Biochemist: The target is a PH domain-containing protein from Nostocales: MVNEQHHFTSPEQQETEVWIDLMRERLKYLPNKLLAAEIEHYLKTIEENLHNQSLIDNCLYNIQILRLKSQQQPWIKLN

The starting nanobody, numbered sequentially, is: EVQLVESGGGVVQPGGSLRLSCAASGFTSGYNYMYWYRQAAGIERELIASIYSNGLMLYVDSVKGRFTISRDNSENTMYLQMNSLRAEDTGLYYCAKPLNRLGLMSIDPDDYYYWGQGTLVTVSS

Backbone model:
């Protein structure tokens, strides 16, 4: 049975699922547990709405705002 | 293959303005995240502004109210309008495009980002 013209998940959805998993691993080491819980809320929202790109972008935007406010540095390290 | 070419850098007096451009080509992803970073001498690159696929825009506090990011989707070009420039804005300005969402969490940007060559902005009297 074909659902939304994809078999189960698209490559973009699979990529997003991998990203969520990696993000959850990093959250385990985040000292601020309230921040980690807030980010987890957005990750769960993304995971439940993999077809809704605009909602995913809203979640990603809010996660980045939380990271900037709490750490005053991006999590992404540049060399 | 994605190519990013920055332009518009130069020398300007404090209080002046510059408009940077980033022409992107060759990408086929369904995502259209585009970022501006800058790097002053001896400092790691810092994110200064971003535009998300859905049009949301993010600015760090040090540039908020002075810099404006925008995008022309028909030309696949991103812009950074920089007003009220200060000496501390001096640096090499890069546009960047993550390959995918994994790049947002990467500790090694070379694995997950495309970068332009950078365009130099010098704010001096």
């Amino acid at each position: 049975m074909v659902n939304e013209q994809h078999h189960f998940t698209s490559p973009e959805q699979q990529e997003t699922e991998v990203w969520i998993d990696l993000m959850r691993e990093r959250l385990k080491y985040l000292p601020n547990k309230l921040l980690a819980a807030e980010i987890e809320h957005y990750l769960k929202t993304i995971e439940e709405n993999l077809h809704n790109q605009s909602l995913i972008d809203n979640c990603l935007y809010n996660i980045q705002i939380l990271r900037l406010k709490s750490q005053q540095q991006p999590w992404i390290k540049l060399n | 293959e994605v190519q990013l070419v920055e332009s518009g850098g130069g020398v300007v007096q404090p209080g002046g303005s510059l408009r940077l451009s980033c022409a992107a080509s060759g990408f086929t992803s369904g995502y259209n995240y585009m970022y501006w970073y800058r790097q002053a001498a001896g400092i790691e690159r810092e994110l200064i502004a971003s535009i998300y696929s859905n049009g949301l825009m993010l600015y760090v506090d040090s540039v908020k109210g002075r810099f404006t990011i925008s995008r022309d989707n028909s030309e696949n070009t991103m812009y950074l309008q920089m007003n009220s420039l200060r000496a501390e804005d001096t640096g090499l300005y890069y546009c960047a495009k993550p390959l995918n969402r994994l790049g947002l969490m990467s500790i090694d940007p070379d694995d997950y980002y495309y970068w332009g060559q950078g365009t130099l902005v010098t704010v001096s009297s």

Structures and binding effects alike are computed predictions, not measurements.

What does S29N with Y31T do to the binder?

Structural biologist: S29 grazes target E12, while Y31 rests against E12 and Q53 and hydrogen-bonds to E15. The variant comes out behind in the prediction, with no reliable pose. Losing the tyrosine may be responsible, though neither change is isolated.

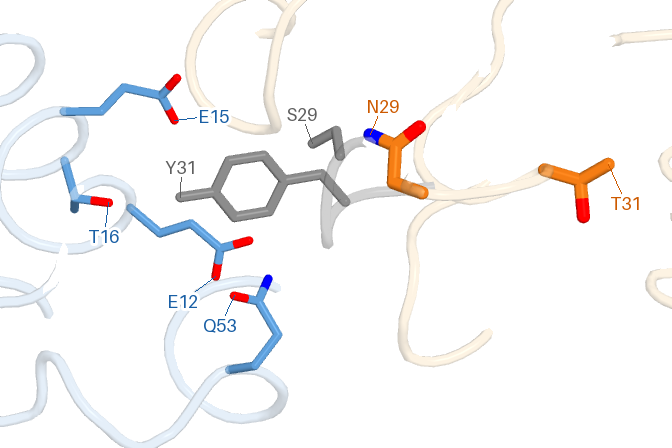
Y31T and S29N on the parent's pose near target E12, E15 and Q53, with old side chains gray, new ones orange and target residues blue. Only one of the repeated predictions is pictured each time, with dashes for its possible hydrogen bonds; the text goes by what most predictions agree on, which may be fewer bonds.

Biochemist: And G103Y with I107E?

Structural biologist: G103 has no lasting contact, and I107 brushes target R26. The prediction is about level, so the parent sequence stays. E107 reaches target K77, while binder M105 trades target M23 for Q64; gains and losses may cancel.

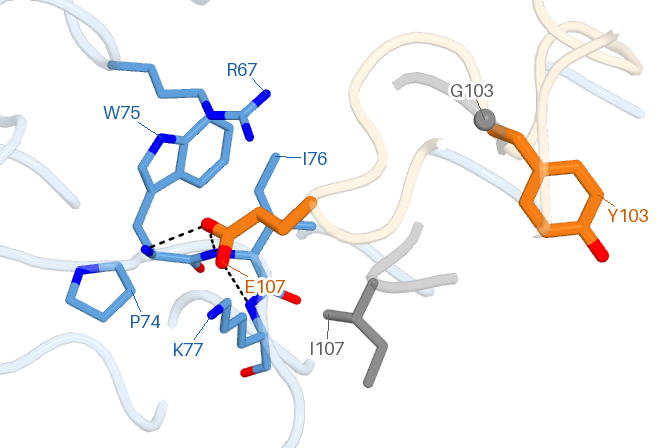
I107E and G103Y in the variant's pose, near target R67, W75 and K77.

Biochemist: What about L56W with P109D?

Structural biologist: L56 lies against target N58 and Y61, and P109 skims I76. The pair is expected to hurt. No dependable pose emerges; perhaps tryptophan is too bulky there.

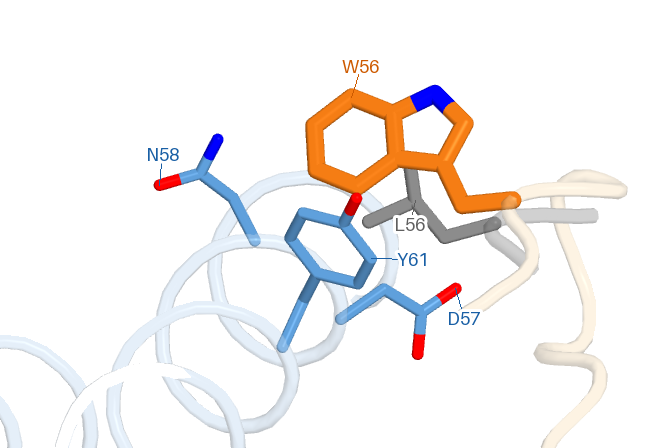
L56W beside target D57, N58 and Y61.

Biochemist: How does Y52F with P109N fare?

Structural biologist: Y52, in CDR2, contacts target L60 and Y61, and P109 skims I76. This comes out behind in the prediction. F52 keeps both partners and adds Q64, while N109 has none, so the contacts don't explain the loss.

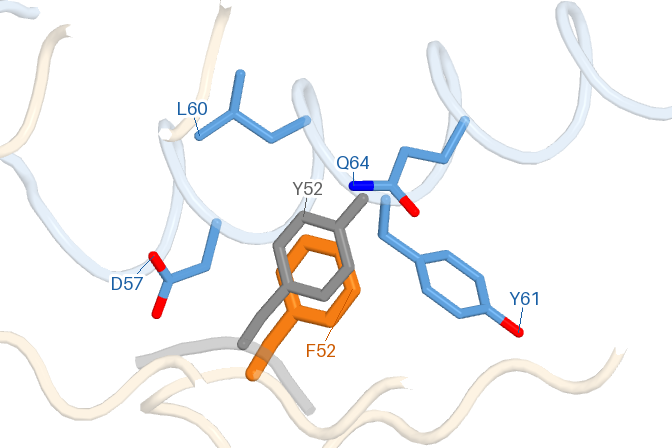
Y52F beside target L60, Y61 and Q64.

Biochemist: And R101F with M105L, in CDR3?

Structural biologist: R101 hydrogen-bonds to target T16 and Q53, and M105 nestles against W19, M23 and W75. These changes are expected to hurt. The pose is uncertain, but phenylalanine cannot make arginine's side-chain hydrogen bonds, which may matter.

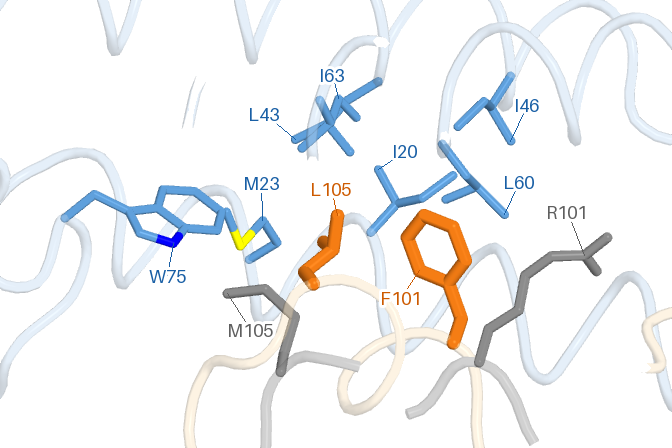
R101F and M105L near target I20, M23, L60 and W75.

Biochemist: What happens with Y31S and G103L?

Structural biologist: Y31 touches target E12, E15 and Q53; G103 has no steady partner. The variant falls behind in the prediction and cannot be placed reliably. Serine may be too short to replace the tyrosine, or the loop may need its glycine.

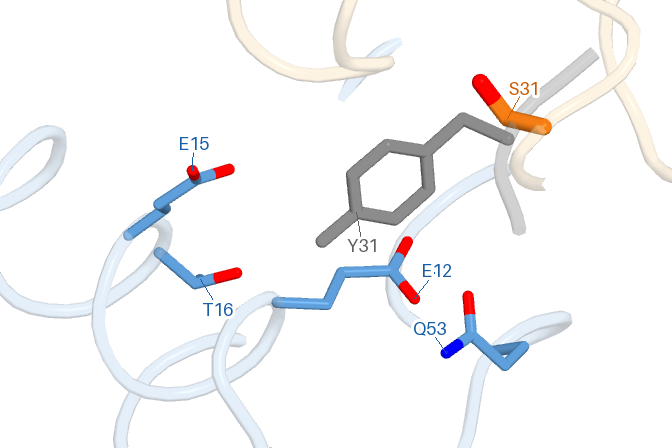
Y31S near target E12, E15 and Q53.

Biochemist: And Y52F with G103R?

Structural biologist: Y52 sits against target L60 and Y61, while G103 lacks a regular contact. The combination is expected to hurt, and its pose is unclear. Both F52 variants trail, hinting that the hydroxyl matters, though each carries another change.

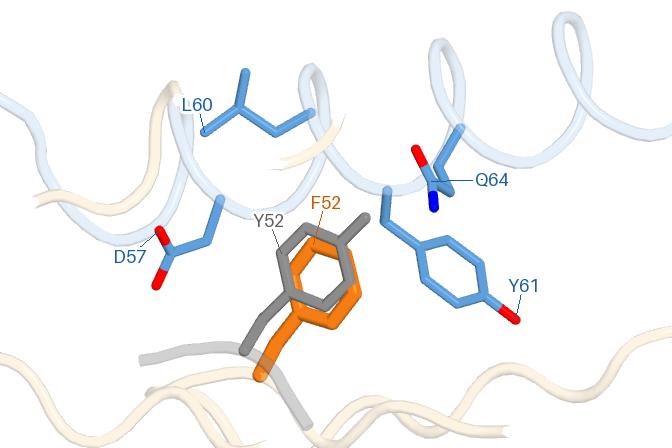
Y52F near target D57, L60, Y61 and Q64.

Biochemist: What about S29N with L104Y?

Structural biologist: S29 grazes target E12; L104 contacts L60, and its backbone hydrogen-bonds to R67. The prediction puts this behind, without a trustworthy pose. Tyrosine might crowd the site, but N29 could also contribute.

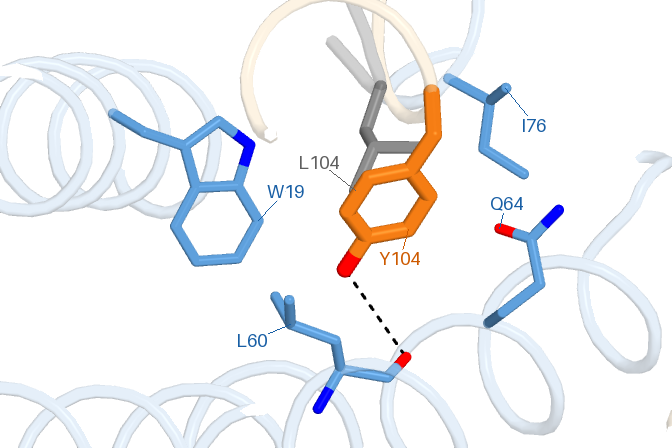
L104Y near target W19, L60 and Q64.

Biochemist: And S106L with I107G?

Structural biologist: Both CDR3 residues only brush target R26. This variant comes out ahead in the prediction and becomes the parent sequence. L106 lies against target W19 and R26, with a backbone hydrogen bond to R26. Leucine plausibly covers their nonpolar surfaces, while glycine may let the loop settle.

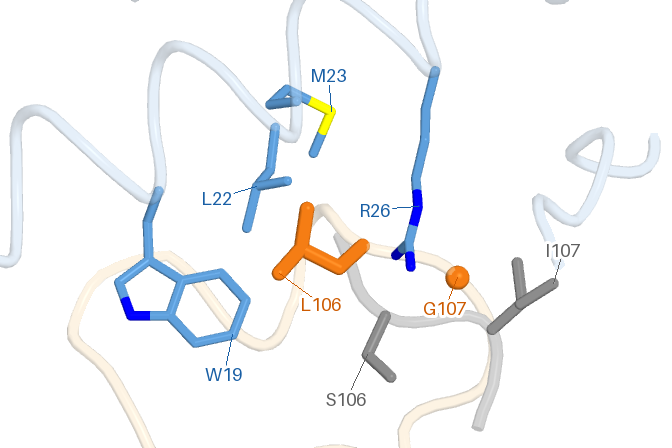
S106L and I107G in the variant's pose, near target W19 and R26.

Biochemist: How about G30S with L102I?

Structural biologist: The backbone of G30 hydrogen-bonds to target E12, and L102 now touches W19, I20 and L60. The pair is expected to help, and both join the parent sequence. S30 adds a side-chain hydrogen bond to E12, and I102 meets target T16, W19, I20 and I46. The extra bond, a snugger hydrophobic fit or both could be responsible.

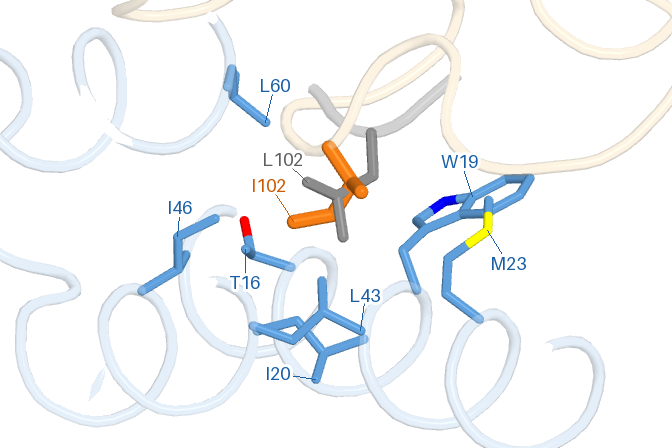
L102I among target T16, W19, I20 and I46.

Biochemist: What do N54S, I102A and L106S do together?

Structural biologist: Binder N54 hydrogen-bonds to target S54, D57 and N58; I102 occupies the patch around W19, and L106 leans on R26. The variant lands far behind in the prediction. The serine at 54 keeps only D57, A102 keeps only W19, and S106 makes glancing contacts. Lost hydrophobic packing is a likely cause.

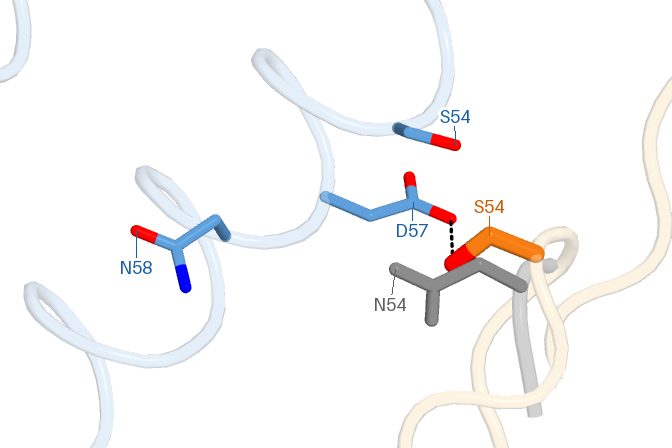
Binder N54S beside target S54, D57 and N58.

Biochemist: And L56K with P109I?

Structural biologist: L56 rests on target N58 and Y61, while P109 now has no steady contact. These are expected to hurt badly. K56 keeps the same partners and I109 gains none, so the contacts explain little. A charged side chain may suit this surface less than leucine does.

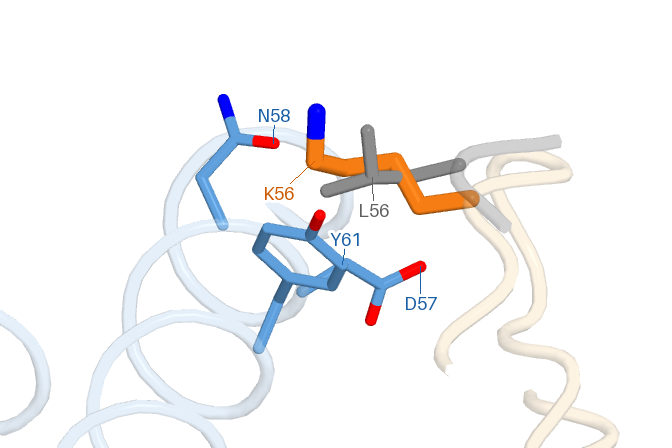
L56K beside target D57, N58 and Y61.

Biochemist: What about L56R, L58Y and Y112L?

Structural biologist: L56 contacts target N58 and Y61, and binder L58 meets Y61, Q64 and I65. Y112 touches target W19 and hydrogen-bonds to R26. The prediction puts this far behind. R56 hydrogen-bonds to N58 and Y58 reaches target L68, but L112 loses R26. That loss, or the charge at 56, may outweigh the gains.

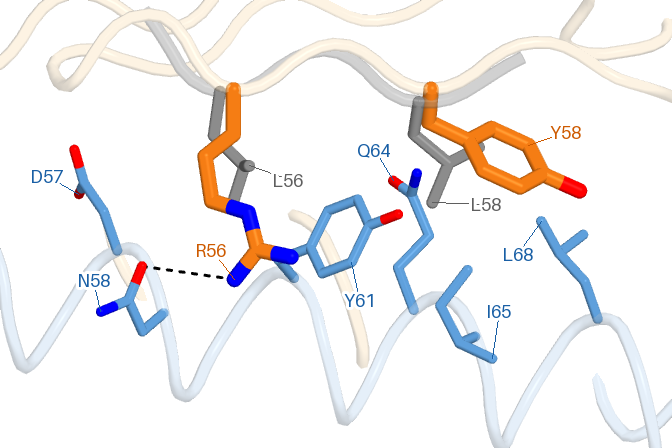
L58Y and L56R near target N58, Y61, I65 and L68.

Biochemist: And S53G with G107A?

Structural biologist: Both make backbone hydrogen bonds, S53 to target D57 and G107 to I76. The changes are expected to hurt. G53 keeps its bond, but A107 loses contact, perhaps because the loop needs a backbone shape that favors glycine.

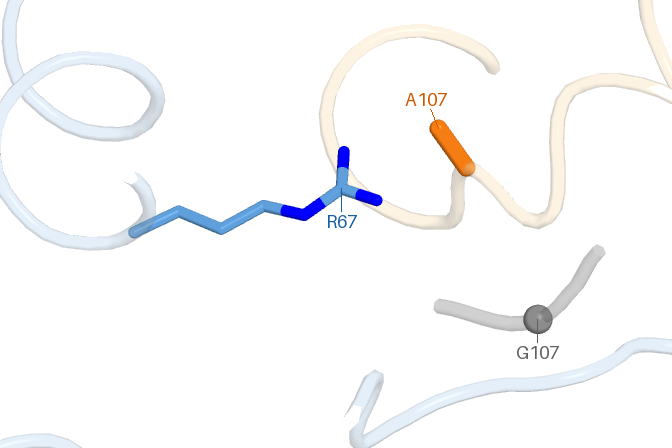
G107A in the variant's pose, near target R67.

Biochemist: How does L56M with Y112M do?

Structural biologist: L56 sits on target N58 and Y61, and Y112 on W19 and R26. It comes out far behind in the prediction. M56 keeps its partners, but M112 disengages and the binder shifts, suggesting that the tyrosine helps anchor CDR3.

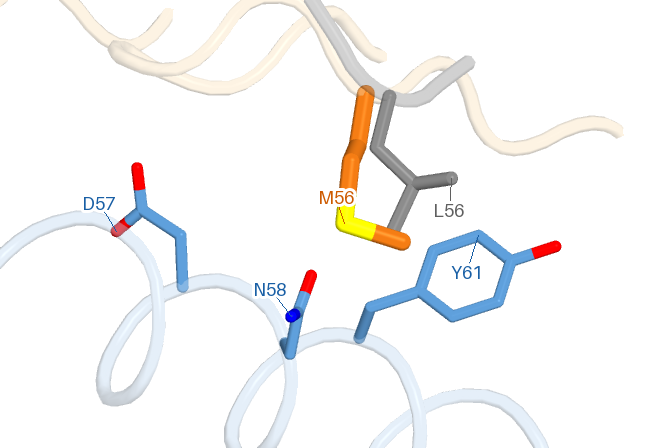
L56M beside target D57, N58 and Y61.

Biochemist: And S30P with Y112P?

Structural biologist: S30 hydrogen-bonds to target E12, and Y112 engages W19 and R26. This is expected to hurt greatly. Neither proline holds a contact, and the pose moves. Proline has no hydroxyl or backbone NH to donate, and it may distort both loops.

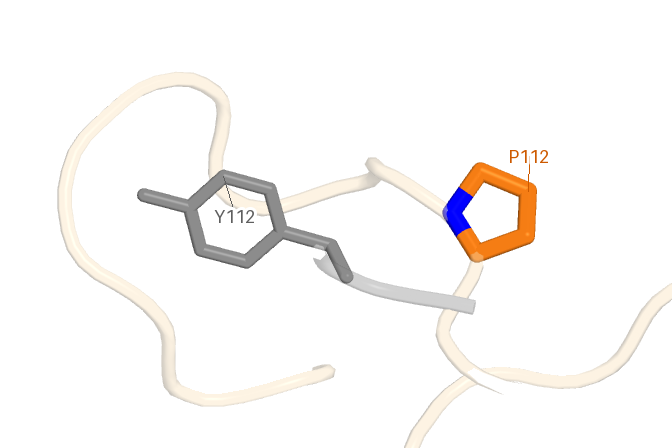
Y112P in the variant's pose, with no target residue close enough to draw.

Biochemist: What about S53K, N100Y and R101Q?

Structural biologist: Binder S53 bonds to target D57, N100 touches W19, and R101 contacts T16 and hydrogen-bonds to Q53 and the L50 backbone. The variant falls far behind in the prediction. Y100 spreads along the target's W19 helix, Q101 moves to E12 and E15, and binder S30 and Y31 lose E12. Glutamine may abandon arginine's site and displace CDR1, though the other changes could contribute.

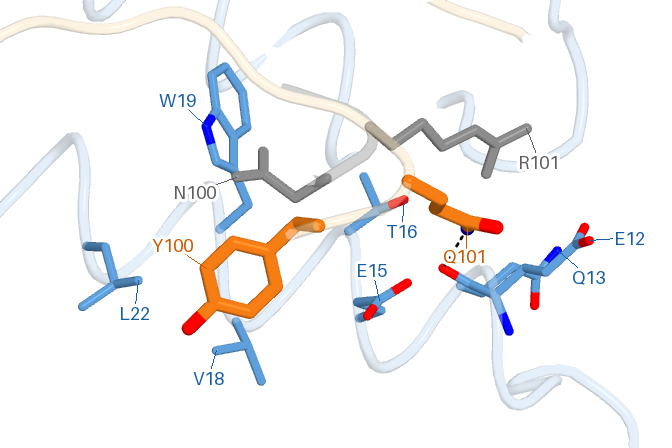
R101Q and N100Y near target E12, E15, W19 and L22.

Biochemist: And N54K, L58S and L99K?

Structural biologist: N54 bonds to target S54, D57 and N58, binder L58 touches Y61, Q64 and I65, and L99 has no steady partner. This comes out ahead in the prediction and becomes the parent sequence. Neither lysine holds a contact, and S58 keeps only I65. However, the pose shifts, with binder Y33 hydrogen-bonding to target D57 and binder S50 to Q64. That reseating may explain the gain, but no single change can be credited.

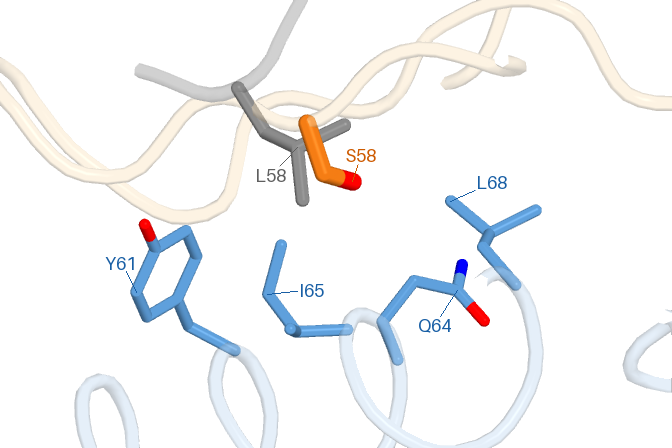
L58S near target Y61, Q64, I65 and L68.

Biochemist: Which sequence is best overall?

Structural biologist: The one carrying G30S, N54K, L58S, L99K, L102I, S106L and I107G comes out far ahead of the start in the prediction, with a confidently modelled interface: EVQLVESGGGVVQPGGSLRLSCAASGFTSSYNYMYWYRQAAGIERELIASIYSKGLMSYVDSVKGRFTISRDNSENTMYLQMNSLRAEDTGLYYCAKPKNRIGLMLGDPDDYYYWGQGTLVTVSS

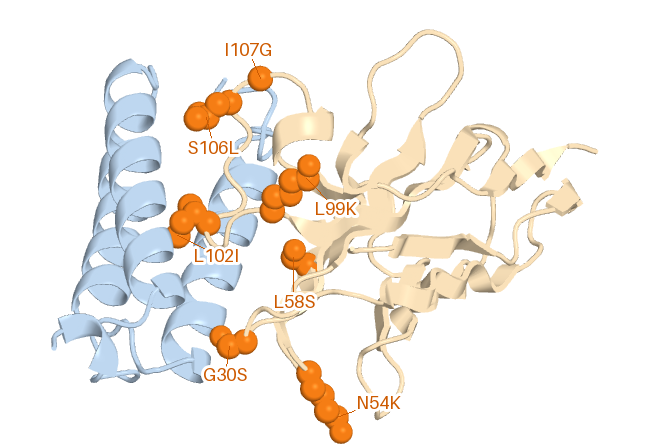
The final complex, with the target pale blue, the binder pale orange and side chains that differ from the start as orange spheres.

Biochemist: What does this target want from a binder?

Structural biologist: The predictions favor a hydrophobic CDR3 face, with I102, L104, L106 and Y112 covering target W19, I20, L22, M23 and R26. In CDR2, they favor tyrosine at 52 and leucine at 56 against target Y61.

Around these patches, they favor hydrogen-bond donors: S30 for target E12, with Y31 packed alongside; Y33 for target D57; S50 and Y52 for target Q64; and R101 for target Q53.

They disfavor small residues at binder positions 31, 102 and 106, prolines at 30 and 112, and replacing L56, R101, G107 or Y112. Because the changes come in groups, each of these single-position preferences remains an inference.